Stepwise mutation of a minibinder against a bS18 acetyltransferase

The target was the [ribosomal protein bS18]-alanine N-acetyltransferase from Leptotrichiaceae.

Target sequence, possibly one domain of the protein: MNEKEIEEILELHNKNFLDKKRYEEIVSMYKNPNYLIFSIYEEELVGYIIIHDSFDCYELFEIAVKEKFRNKGYAQQLLYNIPDDKNTFLEVSEKNIAAIKLYEKIGFEKISIRKKYYLDGSNALIMKK

Starting minibinder, 83 residues: MARIVEVRMVEIDRNEETGLRVFDYFVRLDDGREIVGLFFYQDGKPSITVRNNPDEPSSGPPFSRAELRAALEALRRLAEALQ

Here is the predicted structure of the unmutated complex.
Amino acid sequence: MNEKEIEEILELHNKNFLDKKRYEEIVSMYKNPNYLIFSIYEEELVGYIIIHDSFDCYELFEIAVKEKFRNKGYAQQLLYNIPDDKNTFLEVSEKNIAAIKLYEKIGFEKISIRKKYYLDGSNALIMKK
Amino acid sequence: MARIVEVRMVEIDRNEETGLRVFDYFVRLDDGREIVGLFFYQDGKPSITVRNNPDEPSSGPPFSRAELRAALEALRRLAEALQ
């Protein structure tokens, strides 16, 4: 377990998501065998993906790429870490058009919708691959 | 392995064209841990997602493969009993 990597993931998470986390929460995820965590480095953290293995399927729990590295294929590269032996599910805001297009490009399909799931009243799309 | 003591689910979506049914679910284990997430059911095939916070002081150890399998099977049986 690399303390520097955990600190960089924590910083990137807290810049990109409203649900702020603490260092100990990231450590706990690394220690939990149900989580698969992968990252990309180019002398610094580029981005990471967190996948949950729910026994019969995977769930894309979280993915983030540093702003300066966006639109260079790194998110797609991170998504290829998802194993292909089981289906994968994800939830994404209907407003996140770029993410939806990327997920569709790699084979995810919309299968359901959770109405008014987010605080701003927007729907969550559930996608499956 | 902790054993299941409570199972609940609420159907939140149904796709009539594909037969997919989607539920919010809740499972309580006898050691007090709770598994929550989405349960998908289509053509006899169940799937679960898991939304527990692993770093909560009261959450206890990670769910085992056997515990996750047991939750999946209990939810499948409940879905079949309701339809």

All structures and changes in binding were computed, not observed in experiments.

The first step, R51→N in a binder loop, ranked higher than the starting design. The arginine had formed salt bridges with target E59 and E91, whereas the asparagine only grazed target F61. The binder shifted, gaining a backbone hydrogen bond from its I48 to target S54 and packing against target C57 and S112, while losing contacts with target I111 and D56. The shorter side chain may have allowed a better overall fit. This variant became the template, the design on which further mutations were made.

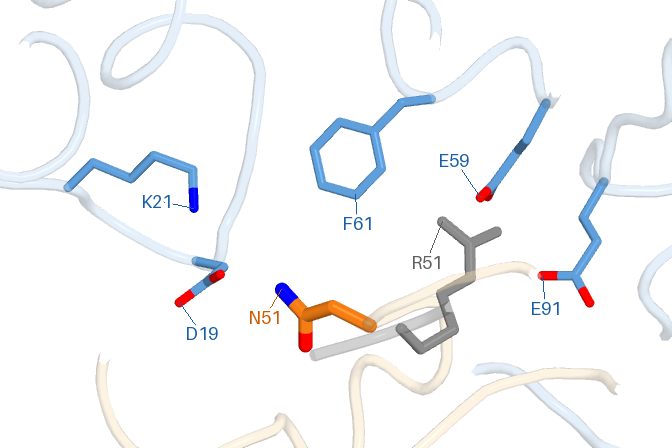
R51→N, with the old side chain in gray, the new one in orange, and target D19, K21, E59, F61 and E91 in blue. These views use one predicted model apiece and draw its polar contacts as dashes; some don't hold up in repeat predictions, and the text doesn't count them.

T49→S, in the binder's fourth strand, was predicted to be tolerated, with little change in rank. Serine kept the packing against target E59 and added a hydrogen bond to it, but binder V50 lost its backbone bond to the same residue. These changes may have offset each other, and the template kept its threonine.

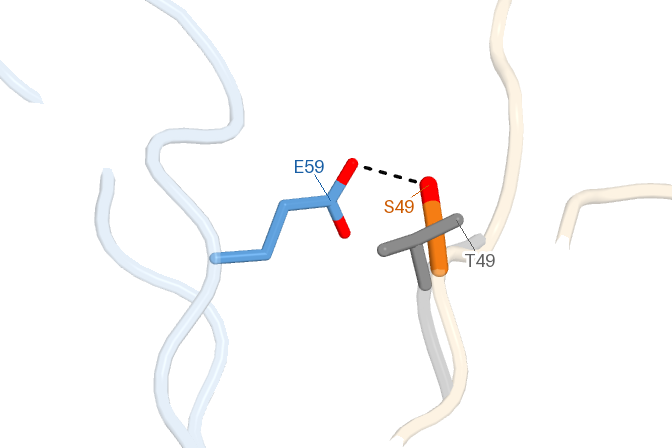
T49→S beside target E59.

With R69→N in its helix, the binder was predicted to bind worse. Both side chains lay against target F55, although asparagine offers an aromatic ring less surface than the long stem of arginine. Binder L68 also lost contact with target S54, suggesting a less snug helix. R69 was retained.

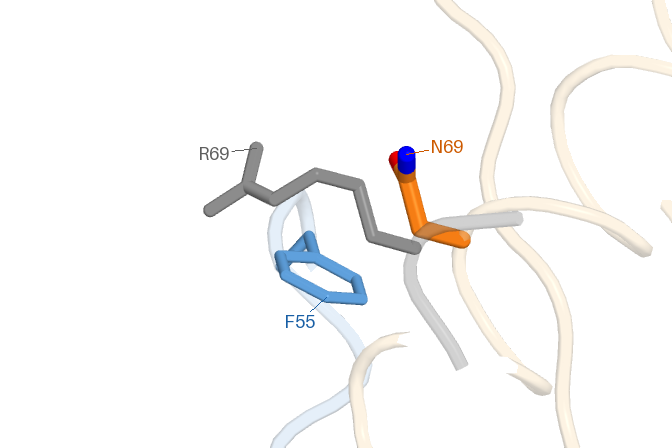
R69→N beside target F55.

The next step paired the loop mutations P57→R and F63→A, and it ranked higher. P57 had made no lasting contact, while the arginine just reached target D19, and binder P54 gained a backbone hydrogen bond to that residue. Alanine preserved the backbone bonds from position 63 to target N32 and N34, so these did not require the aromatic ring. Binder S47 and T49 gained packing against target F89. Both mutations entered the template, their separate contributions unknown.

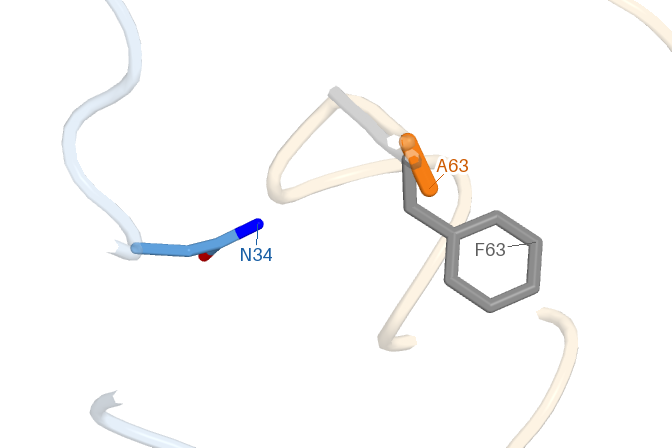
F63→A beside target N34.

D13→P in the first strand, together with P61→E in a loop, was expected to hurt binding. Proline gave up the hydrogen bond and packing that aspartate had made with target S112, and binder S47 and T49 came away from target F89. A new hydrogen bond from the glutamate to target S28 apparently did not compensate. Neither mutation was kept.

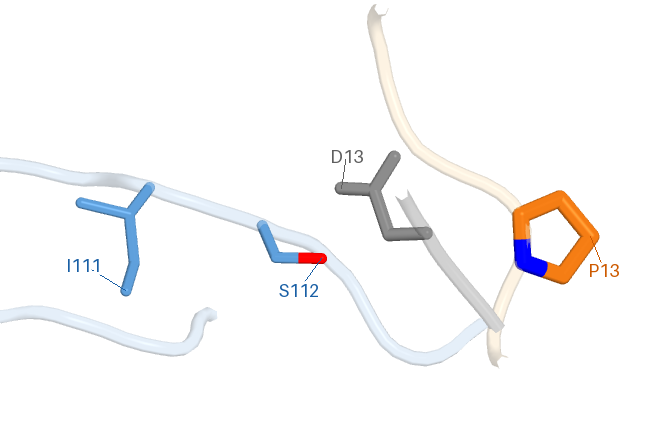
D13→P near target I111 and S112.

Combining L38→R in the third strand with R65→Q in the helix was predicted to be severely damaging. No reliable complex could be modelled, so only the old contacts offered clues. L38 had rested against target E91, R114 and I126, where an arginine might be repelled by R114. R65 had contacted target P33, N34 and F55 and formed a salt bridge with target D53, which neutral glutamine cannot make. The pair was discarded.

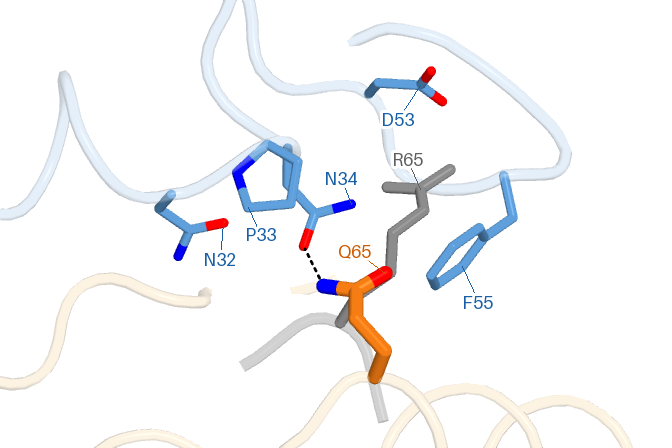
R65→Q with target N32, P33, N34, D53 and F55.

On its own, V50→P in the fourth strand ranked far lower than the template. Proline still packed against target H52 and F61, but the backbone hydrogen bond to target E59 disappeared, as did packing by binder S47 and T49 against target F89. Proline has no amide hydrogen and restricts the backbone, so it probably disturbed the pairing of this strand with the target. Valine stayed.

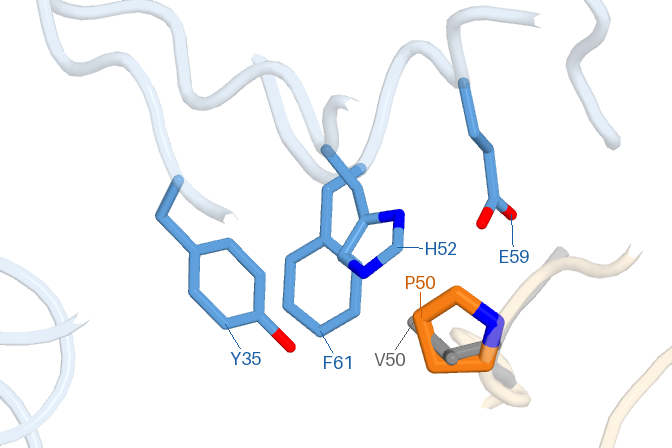
V50→P among target Y35, H52, E59 and F61.

A step combining V22→I in the second strand with the loop mutations N51→D, E56→R and P61→L was predicted to be advantageous. In the template, N51 had come to form a hydrogen bond with target Y117. Aspartate kept that bond, packed against the tyrosine and added a salt bridge to target R114, despite lying near the like charge of target E91. Binder N52 also gained a hydrogen bond to target E62. The other three new side chains made only glancing contacts, making D51 a plausible but unproven source of the gain. All four were carried into the template.

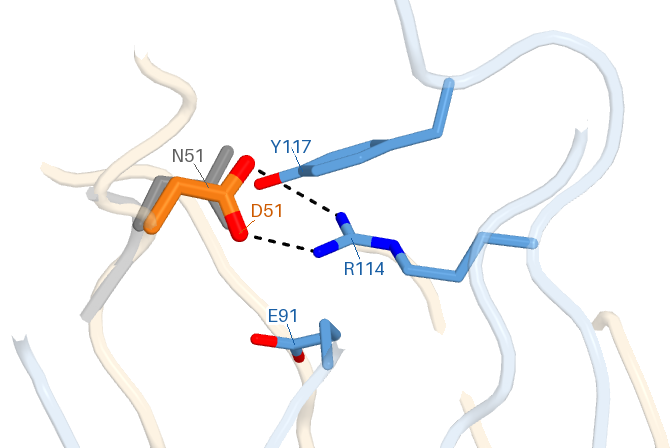
N51→D with target E91, R114 and Y117.

The variant carrying only L38→Q was predicted to bind much worse and was dropped. From the third strand, leucine had packed against target R114 and I126, whereas glutamine merely brushed target E91 and R114. The isoleucine and the aliphatic stem of the arginine appeared to form a nonpolar patch poorly suited to an amide.

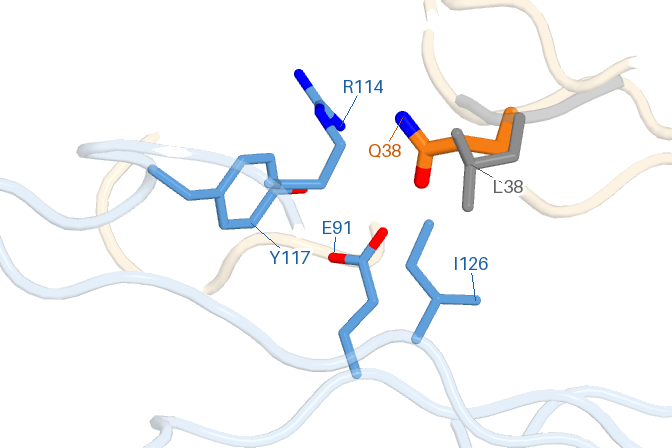
L38→Q among target E91, R114, Y117 and I126.

D51→G and N53→D in the loop, made with L68→M and L72→S in the helix, ranked lower. Glycine traded the contacts with target R114 and Y117 for a backbone hydrogen bond to target E59, and position 53 lost its bond to the backbone of target Y117. Methionine lay against target H52 instead of F55, while serine bonded to target D56. The loop's losses may have outweighed the new contacts, and the template was unchanged.

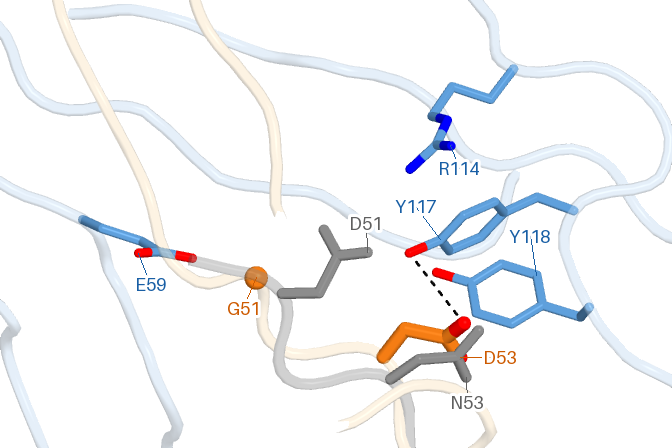
D51→G and N53→D with target E59, R114, Y117 and Y118.

The combination of F40→L, R56→L, L61→Q and L68→F was predicted to be damaging. In the third strand, the smaller leucine at position 40 still reached target F89 but no longer I126. The loop substitutions at 56 and 61 remained peripheral, although binder N52 lost its bond to target E62. In the helix, phenylalanine spread across target H52, S54 and F55, but this broader packing apparently did not make up for the losses. None of the four was adopted.

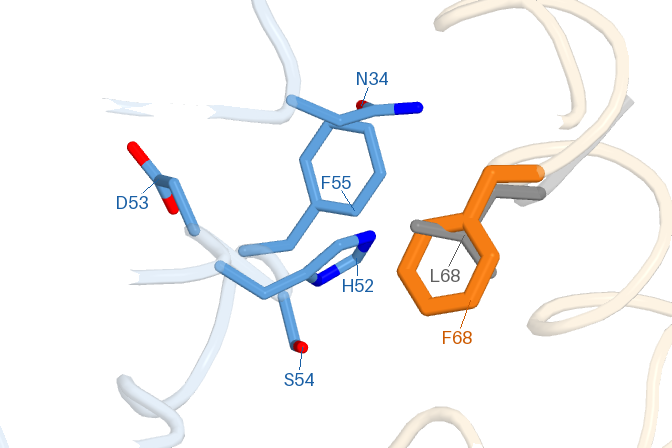
L68→F with target N34, H52, D53, S54 and F55.

Together, F40→Q, N53→S, A63→I and R65→E ranked far lower and gave no dependable bound structure. Glutamine put a polar group where the binder had packed against target F89 and I126, and glutamate reversed the charge that had paired with target D53. Either could have been costly, as could disturbing the loop's hydrogen bonds from N53 to target Y117 and from A63 to target N32 and N34. The set was rejected.

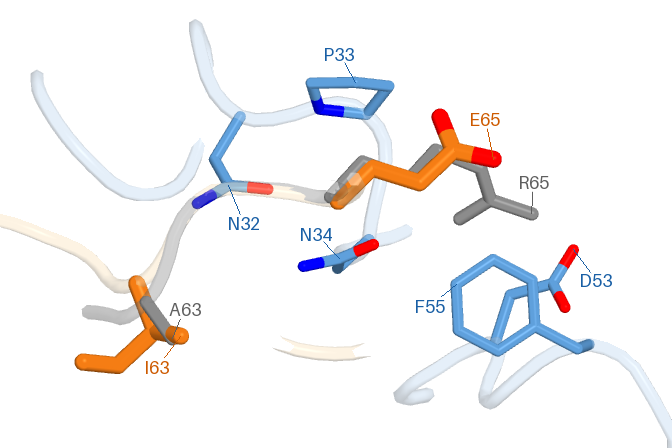
R65→E and A63→I laid onto the template's pose, with target N32, P33, N34, D53 and F55.

Another step introduced G37→L, L38→F, S58→A and L72→I, and was expected to hurt binding badly. In the third strand, phenylalanine met target E91 and Y117 instead of R114 and I126, and in the fourth, binder I48 lost its backbone bond to target S54. The new residues at 37 and 58 made no persistent contact, while the helix isoleucine packed against target S54 and F55. Extra bulk in the third strand may have unseated the sheet. The template stood.

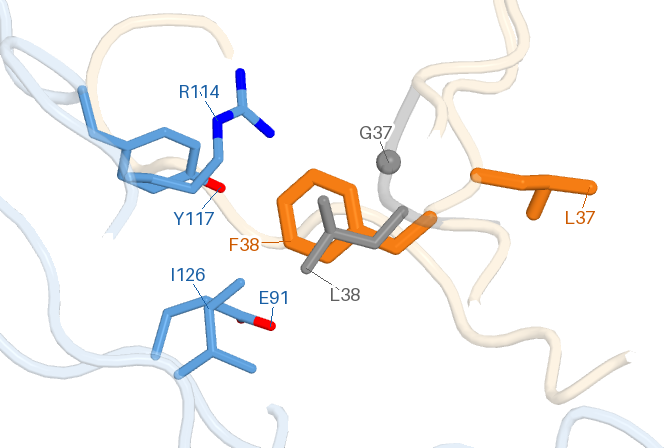
L38→F and G37→L with target E91, R114, Y117 and I126.

The variant with D24→W, T49→R, P54→R and R56→N was predicted to bind far worse, and its placement on the target was uncertain. Tryptophan removed the second-strand charge that had paired with target R114. Long, charged arginines replaced T49, which had fitted against target E59 and F89, and loop residue P54, which had engaged target D19 and Y118. R56 had made only light contacts. No single cause could be identified, and the variant was set aside.

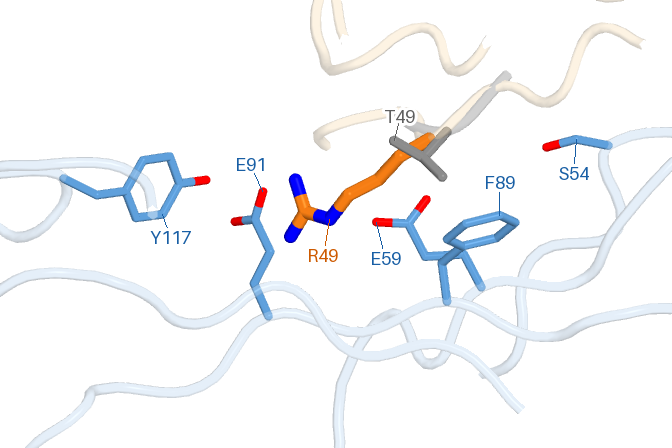
T49→R with target S54, E59, F89, E91 and Y117.

The loop mutations R56→D and S64→I ranked much lower and were not kept. Position 56 lost its faint contacts with target D19 and Y117, perhaps through repulsion from D19, while isoleucine skimmed target N32 and N34 as serine had. These local changes hardly explained so large a drop. However, neighbouring binder R65 lost both its salt bridge and its hydrogen bond to target D53, suggesting an indirect effect.

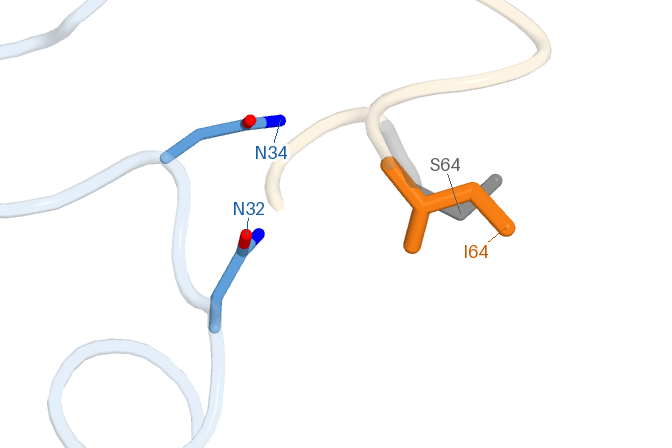
S64→I beside target N32 and N34.

Introducing I12→K, N52→H, P54→L and L68→A was predicted to be highly damaging and left no trustworthy model of the complex. In the loop, N52 had hydrogen-bonded to target F61 and E62, and P54 had rested on target Y118, so larger replacements may not have fitted. Alanine shortened a helix side chain that had reached target F55, and lysine in the first strand could have brought positive charge close to target R114. These mutations were also discarded.

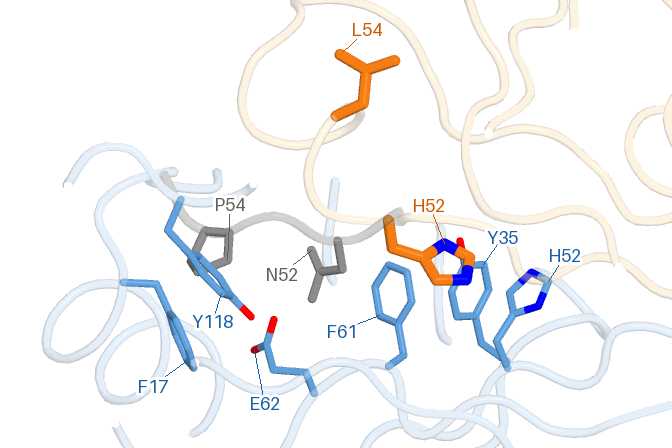
N52→H and P54→L laid onto the template's pose, with target F17, Y35, H52, F61, E62 and Y118.

The best design was therefore the template from the eighth step, which ranked far higher than the start and had a confidently predicted interface. It carried V22→I, R51→D (by way of asparagine), E56→R, P57→R, P61→L and F63→A.

Final sequence: MARIVEVRMVEIDRNEETGLRIFDYFVRLDDGREIVGLFFYQDGKPSITVDNNPDRRSSGLPASRAELRAALEALRRLAEALQ

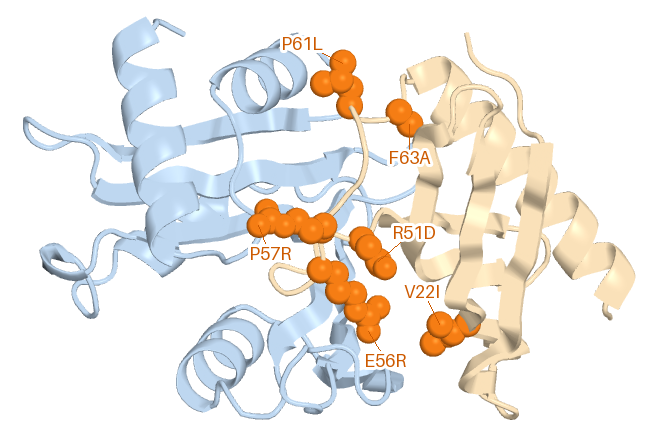
The final complex, with the target in pale blue, the binder in pale orange and side chains that differ from the start as orange spheres.

Overall, the predictions favored a binder whose fourth strand made backbone hydrogen bonds from I48 and V50 to target S54 and E59, with a small threonine or serine at 49. Alongside it, they favored nonpolar L38 and F40 against target F89, R114 and I126, acidic D24 and D51 around target R114, and D13 bonded to target S112. In the loop, the amides of N52 and N53 and the ring of P54 engaged target F61, E62, Y117 and Y118. In the helix, the preferred residues were a positive R65 for target D53 and the long side chains of L68 and R69 for target F55.

Single mutations gave the clearest evidence on what to avoid in the binder: proline at 50, glutamine at 38 and, less strongly, asparagine at 69 and arginine at 51. The predictions also disfavored extra bulk at 37 and 38, a smaller or polar residue at 40 and loss of charge at 24 or 65, although those changes were tested only in combination with others.